# Editing a nanobody against an Imm33 domain-containing protein

The target was an immunity protein Imm33 domain-containing protein from Eubacteriales.

Target sequence: MNNFGFVLATKMLVDGKRKVRYMYHEETDNPQDSGWRFFCGDEDDEYVNNPDNIAIYDINTILDIDKSILPYLDSATGTAFEREDENSTFIVSPDFNPDGEEG

Starting nanobody, numbered sequentially rather than by an antibody scheme: QVQLQESGGGLVQAGGSLRLSCAASGSIRGILLMDWDRQAPGKQRELVATILDDGKTDYADSVKGRFTISRDNAKNTVYLQMNSLKPEDTAVYYCNAQQVFRRGRAKDYWGQGTQVTVSS

All structures and binding outcomes here were computed, with no experimental measurements behind them.

## Variant 1: G104Y, A106D

My guess from the prediction was that G104Y with A106D greatly weakened binding. In the starting design, the first incumbent, these CDR3 residues made backbone hydrogen bonds to target R37 and E26, respectively. The variant could not be placed reliably. Tyrosine may have been too bulky, or aspartate repelled by target E26.

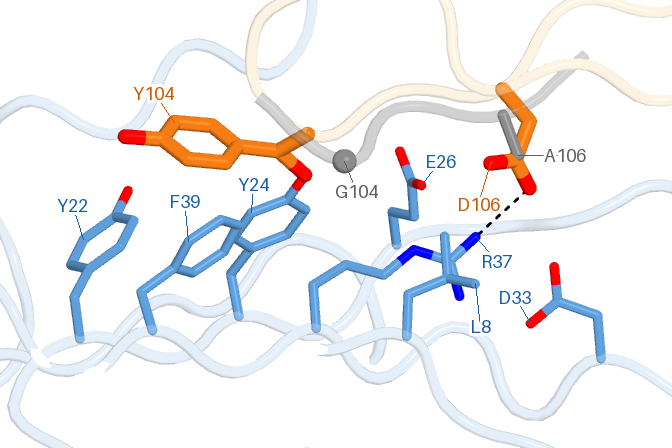
G104Y and A106D near target E26, R37 and F39, with old side chains gray, new ones orange and target residues blue. Here and below, any dashes link polar atoms that lie close in one sampled model; only those that persist from model to model count as bonds in the text.

## Variant 2: R29N, R102H

R29N and R102H were evaluated together, and the predicted effect was neutral. In CDR1, asparagine gave up arginine's contacts with target N50, P51 and D52, including a salt bridge. In CDR3, H102 still packed against target N49 and added a hydrogen bond to it. Neither arginine seemed essential, and the incumbent stayed.

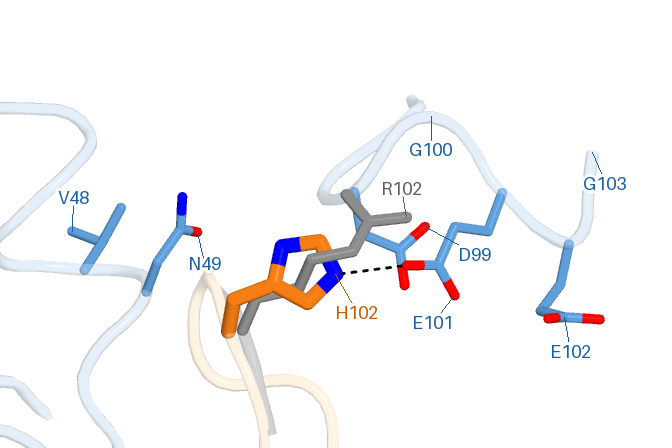
R102H near target V48, N49 and E102.

## Variant 3: F101I, R102Y

Next came F101I with R102Y, giving a binder predicted to be about as tight as the incumbent. CDR3 position 101 only grazed the target before and after, while Y102 preserved the packing against target N49. Neither edit was kept.

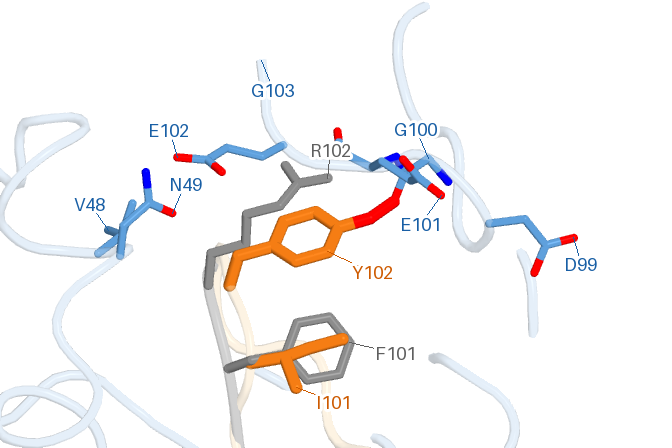
R102Y and F101I near target N49 and G100.

## Variant 4: D58E, A106F

So, D58E with A106F versus the incumbent: predicted binding was far weaker. D58 in CDR2 had only brushed target M1, whereas the A106 backbone had hydrogen-bonded to target E26. No dependable complex emerged. Crowding by phenylalanine seemed the likelier cause, though the edits were not separated.

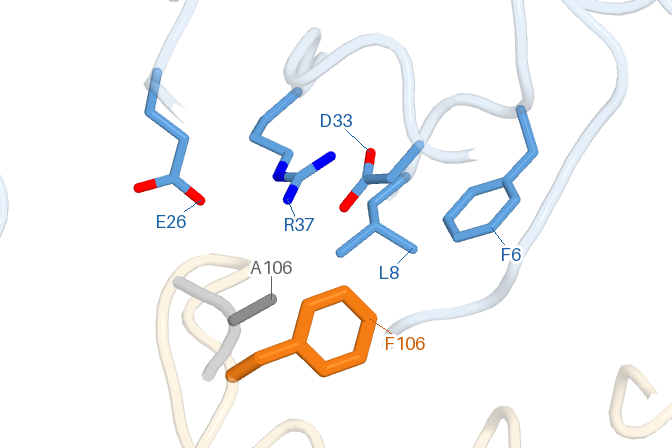
A106F near target E26, D33 and R37.

## Variant 5: L33F, D58S

With L33F and D58S in place, the modelled nanobody engaged the target far worse than the incumbent did. L33 in CDR1 had rested against hydrophobic target residues F6 and I56. The variant's position was uncertain, but a rigid ring may not have fitted where leucine did.

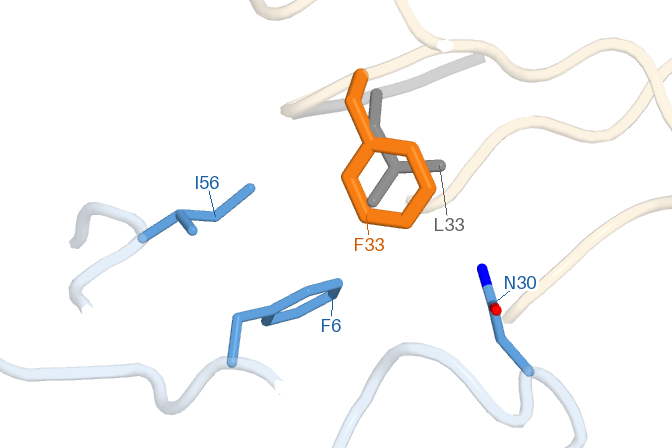
L33F near target F6, N30 and I56.

## Variant 6: D35F, A106Q

The model said D35F with A106Q weakened the interface. D35 in CDR1 had hydrogen-bonded to target N30 and Q32, which a phenylalanine side chain cannot do. Glutamine may also have disturbed the backbone bond to target E26, but there was no trustworthy structure to check.

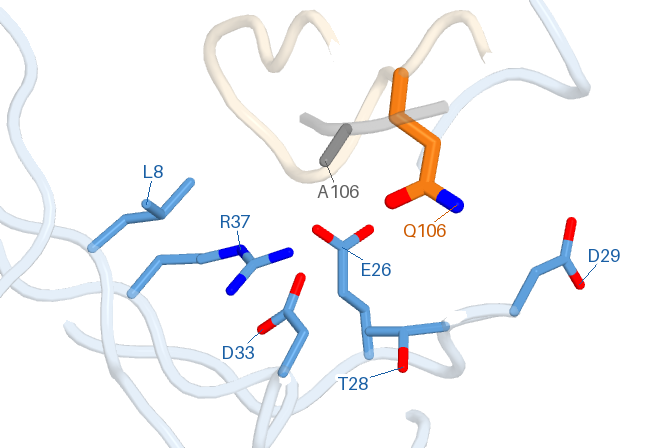
A106Q near target E26, D29 and R37.

## Variant 7: D58G, G104P

My reading of the prediction was that D58G with G104P weakened binding severely. The variant found no convincing placement. Proline restricts the backbone and lacks an amide hydrogen, so it may have distorted CDR3 where G104 had bonded to target R37.

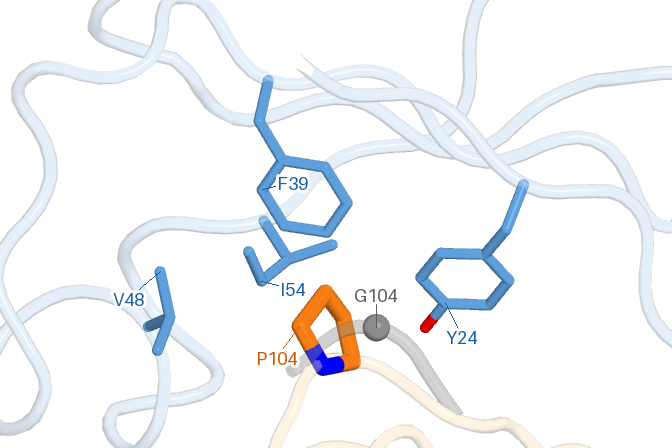
G104P near target Y24, F39, V48 and I54.

## Variant 8: R102P, R103G

R102P and R103G were evaluated, and the computed call was neutral. P102 still lay against target N49. Binder G103 lost the salt bridge to target D45 and the packing against V48, but retained backbone hydrogen bonds to target Y24 and V48. This suggested that the backbone mattered more here than the arginine side chain. The incumbent stayed.

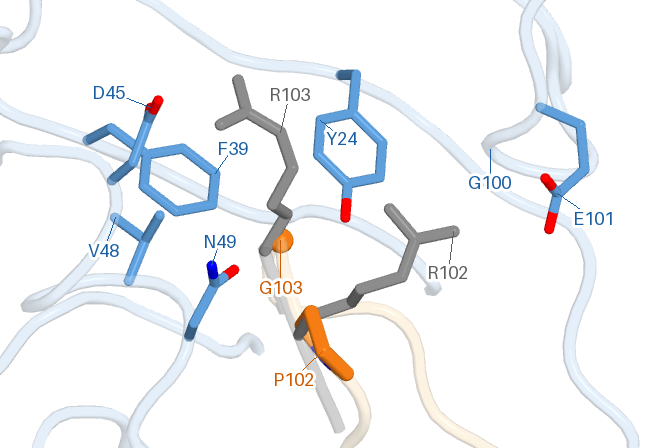
R103G and R102P near target Y24, D45, V48 and N49.

## Variant 9: L33F, F101L

The pair under evaluation was L33F with F101L, and the result was a looser predicted binder than the incumbent. Its geometry was unresolved. Position 101 had already tolerated isoleucine, so suspicion again fell on replacing the leucine against target F6 and I56.

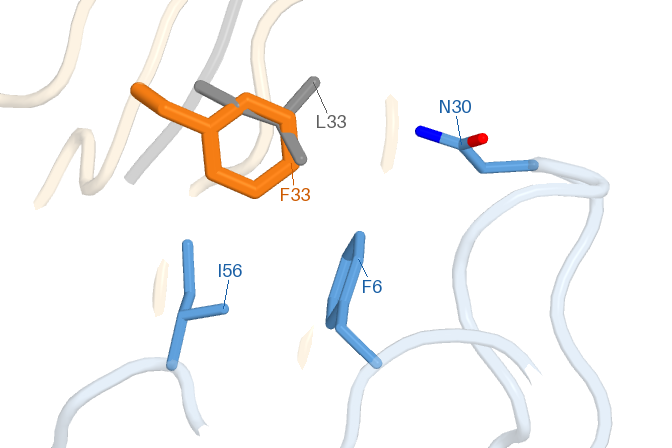
L33F beside target F6 and I56.

## Variant 10: R103M, R105H

So, R103M with R105H versus the incumbent: the variant was predicted to bind far tighter. M103 traded the salt bridge with target D45 for packing against Y22 and F39, retaining its backbone bonds and its contact with target V48. Flexible, nonpolar methionine plausibly suited that aromatic patch.

H105 kept the backbone bond to target Y24, lost packing against Y24 and P98, and replaced the salt bridge to target E26 with a hydrogen bond. Neither edit could be credited alone, and both entered the new incumbent.

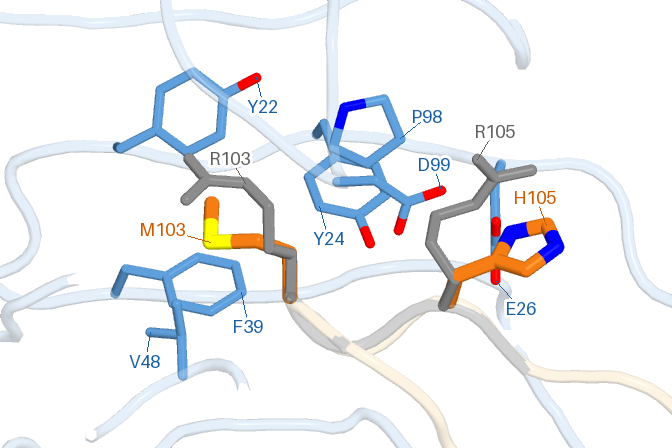
R103M and R105H near target Y22, Y24, E26 and F39.

## Variant 11: L33D, M103L

With L33D and M103L in place, predicted engagement was far worse than the incumbent's. No reliable arrangement was found. Aspartate probably put an unwelcome charge against target F6 and I56, and branched leucine may not have reproduced methionine's fit against target Y22 and F39.

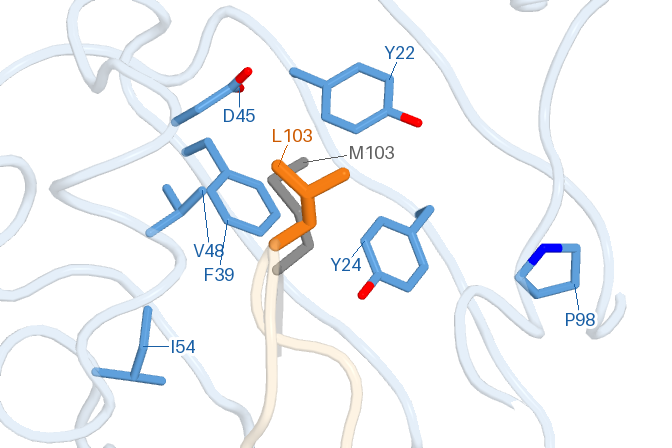
M103L near target Y22, F39 and V48.

## Variant 12: L33I, D35G

The model said L33I with D35G greatly weakened the interface. I33 reached target I56 but no longer F6, and G35 lost the hydrogen bonds to target N30 and Q32. Binder T50 also lost its bond to target Q32. New packing between binder W110 and target D29 apparently did not compensate.

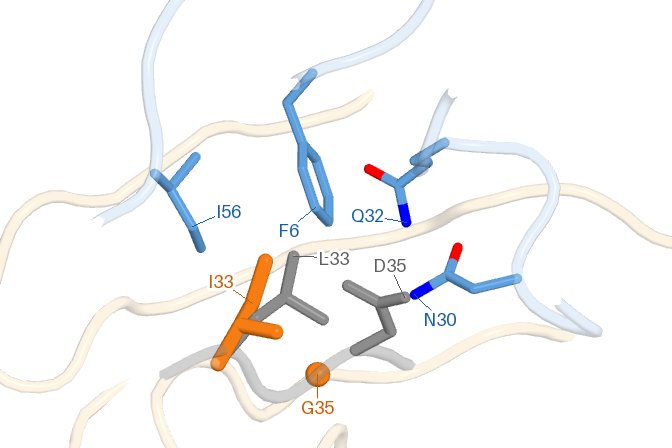
L33I and D35G near target F6, N30, Q32 and I56.

## Variant 13: L33K, L52I

My guess from the modelling was that L33K with L52I sharply weakened binding. Both leucines, in CDR1 and CDR2, had leaned on target I56. The new contacts could not be established, but burying lysine's charge against that nonpolar surface would likely have been costly.

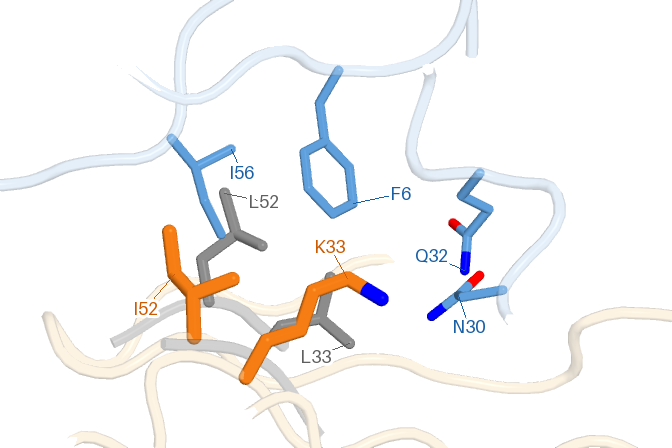
L33K and L52I near target F6 and I56.

## Variant 14: D35G, A106P

D35G and A106P were evaluated, and the prediction was strongly unfavorable. Glycine removed the side chain that had bonded to target N30 and Q32, while proline may have broken the backbone bond to target E26. The complex was too uncertain to confirm either explanation.

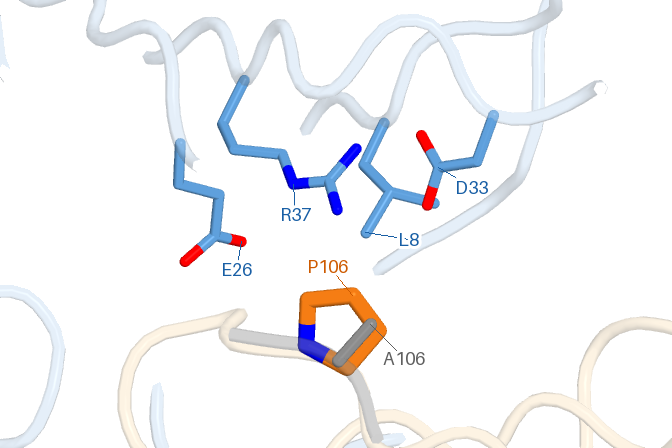
A106P near target E26, D33 and R37.

## Variant 15: H105F, D108L

Here the edits were H105F and D108L, and the resulting binder was predicted to be far looser than the incumbent. F105 packed against target Y24, F96 and P98 but lost the hydrogen bond to target E26. Further along CDR3, L108 stayed against target D29 and N30 without aspartate's hydrogen bonds. Binder M103 also lost contact with target F39. The added nonpolar surface seemed a poor exchange for these interactions.

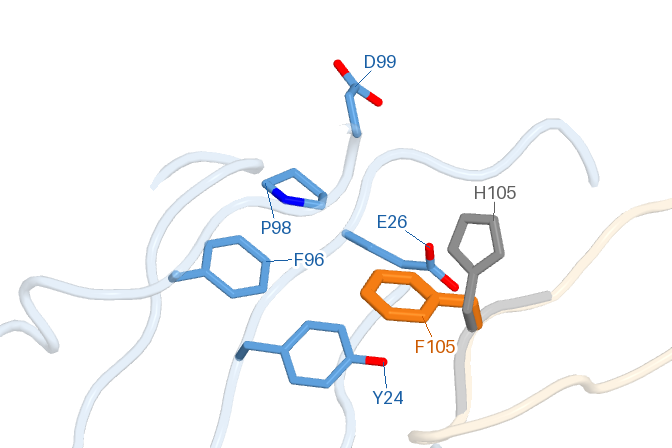
H105F near target Y24, E26, F96 and P98.

## Variant 16: Q98M, G104A

So, Q98M with G104A versus the incumbent: computed binding was far tighter. In CDR3, M98 gave up a hydrogen bond to target D33, kept its contact with target F6 and reached I56. A104 retained the backbone bond to target R37 and now packed against target L8, R37, F39 and I54.

Alanine's methyl group apparently filled a small hollow, consistent with tyrosine having been too large, though its contribution was not isolated. The gain came even though binder D35 and T50 lost their bonds to target Q32, and L52 its packing against target I56. Both edits were carried forward.

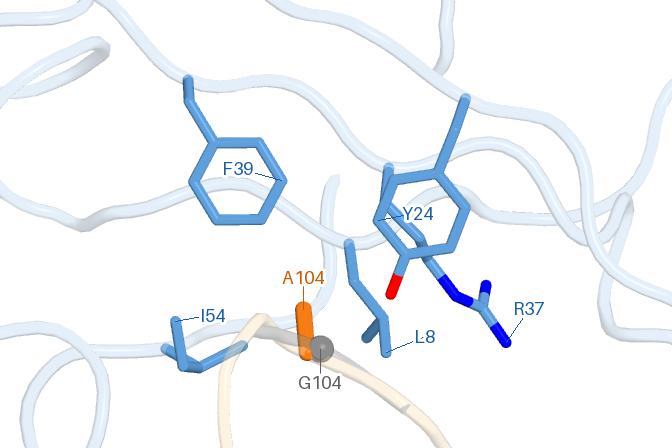
G104A near target L8, R37, F39 and I54.

## Variant 17: F101G, R102P

With F101G and R102P in place, the target was predicted to be engaged about as well as by the incumbent. Position 101 still only skimmed target V48. P102 lost a salt bridge to target D45 and a hydrogen bond to N49, but packed against N49 like every residue tried there. The incumbent was retained.

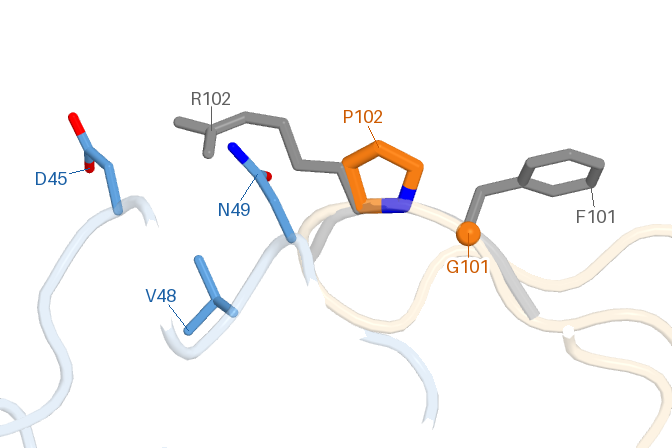
R102P and F101G near target D45, V48 and N49.

## Variant 18: L32A, L33E

The model said L32A with L33E weakened the interface greatly. L32 in CDR1 had covered target I54, A55 and I56, whereas alanine scarcely reached I56. E33 lost target F6 and brought a charged side chain against I56. Both edits probably eroded the same hydrophobic contact area.

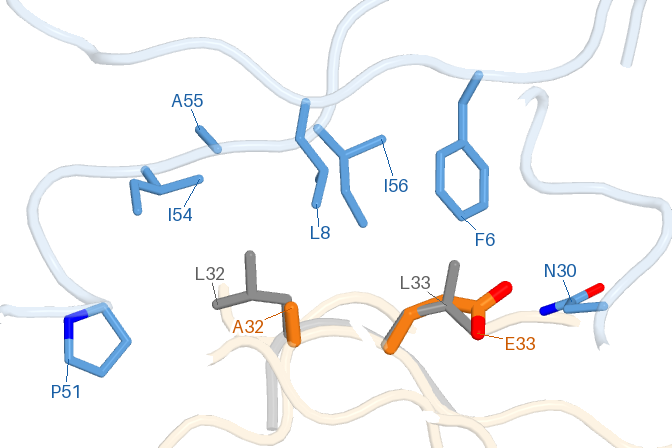
L33E and L32A near target F6, I54, A55 and I56.

## Variant 19: L32Q, L52P

My reading of the model was that L32Q with L52P weakened binding. Binder Q32 exchanged leucine's packing for hydrogen bonds to the backbone of target P51 and I54. P52 lost an already marginal contact with target I56. The new bonds may not have repaid the lost packing, or proline may have strained CDR2.

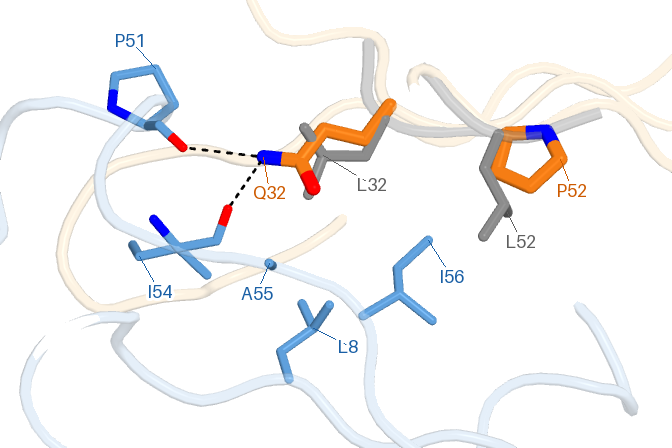
L32Q and L52P near target P51, I54 and I56.

## The final design and what the predictions favored

The best design was variant 16, carrying Q98M, R103M, G104A and R105H. It was predicted to bind far better than the start, with a confidently modelled interface.

Final sequence: QVQLQESGGGLVQAGGSLRLSCAASGSIRGILLMDWDRQAPGKQRELVATILDDGKTDYADSVKGRFTISRDNAKNTVYLQMNSLKPEDTAVYYCNAMQVFRMAHAKDYWGQGTQVTVSS

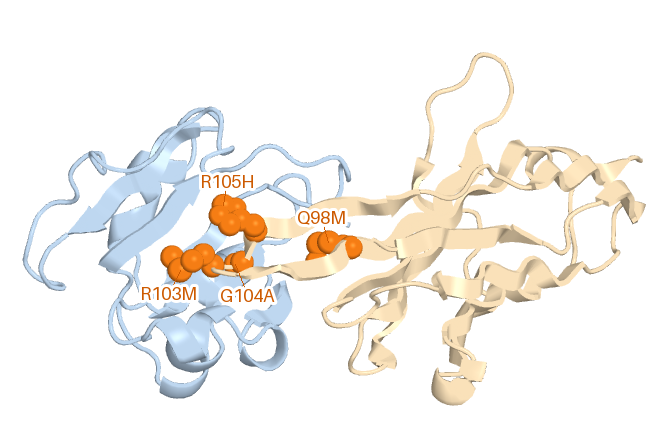
The final complex, with the target pale blue, the binder pale orange and side chains that differ from the start as orange spheres.

Because edits came in pairs, preferences at single positions remained inferences. The predictions favored closely fitted nonpolar side chains on the target's hydrophobic strand residues. Binder L32, L33 and M98 covered the area around target F6 and I56, M103 met target Y22 and F39, and the small A104 sat among target L8, F39 and I54.

Around this packing, they favored CDR3 backbone bonds from positions 103 to 106 to target Y24, E26, R37 and V48. They also favored polar partners for the target's loop, with binder H105 at target E26, and binder D35 and D108 near target N30 and D29. Binder positions 29, 101 and 102 tolerated the changes tried.

The predictions argued against charged, aromatic or beta-branched replacements for binder L33, small or polar ones for L32, bulk or proline at 104 and 106, and removing the polar groups at 35, 105 and 108.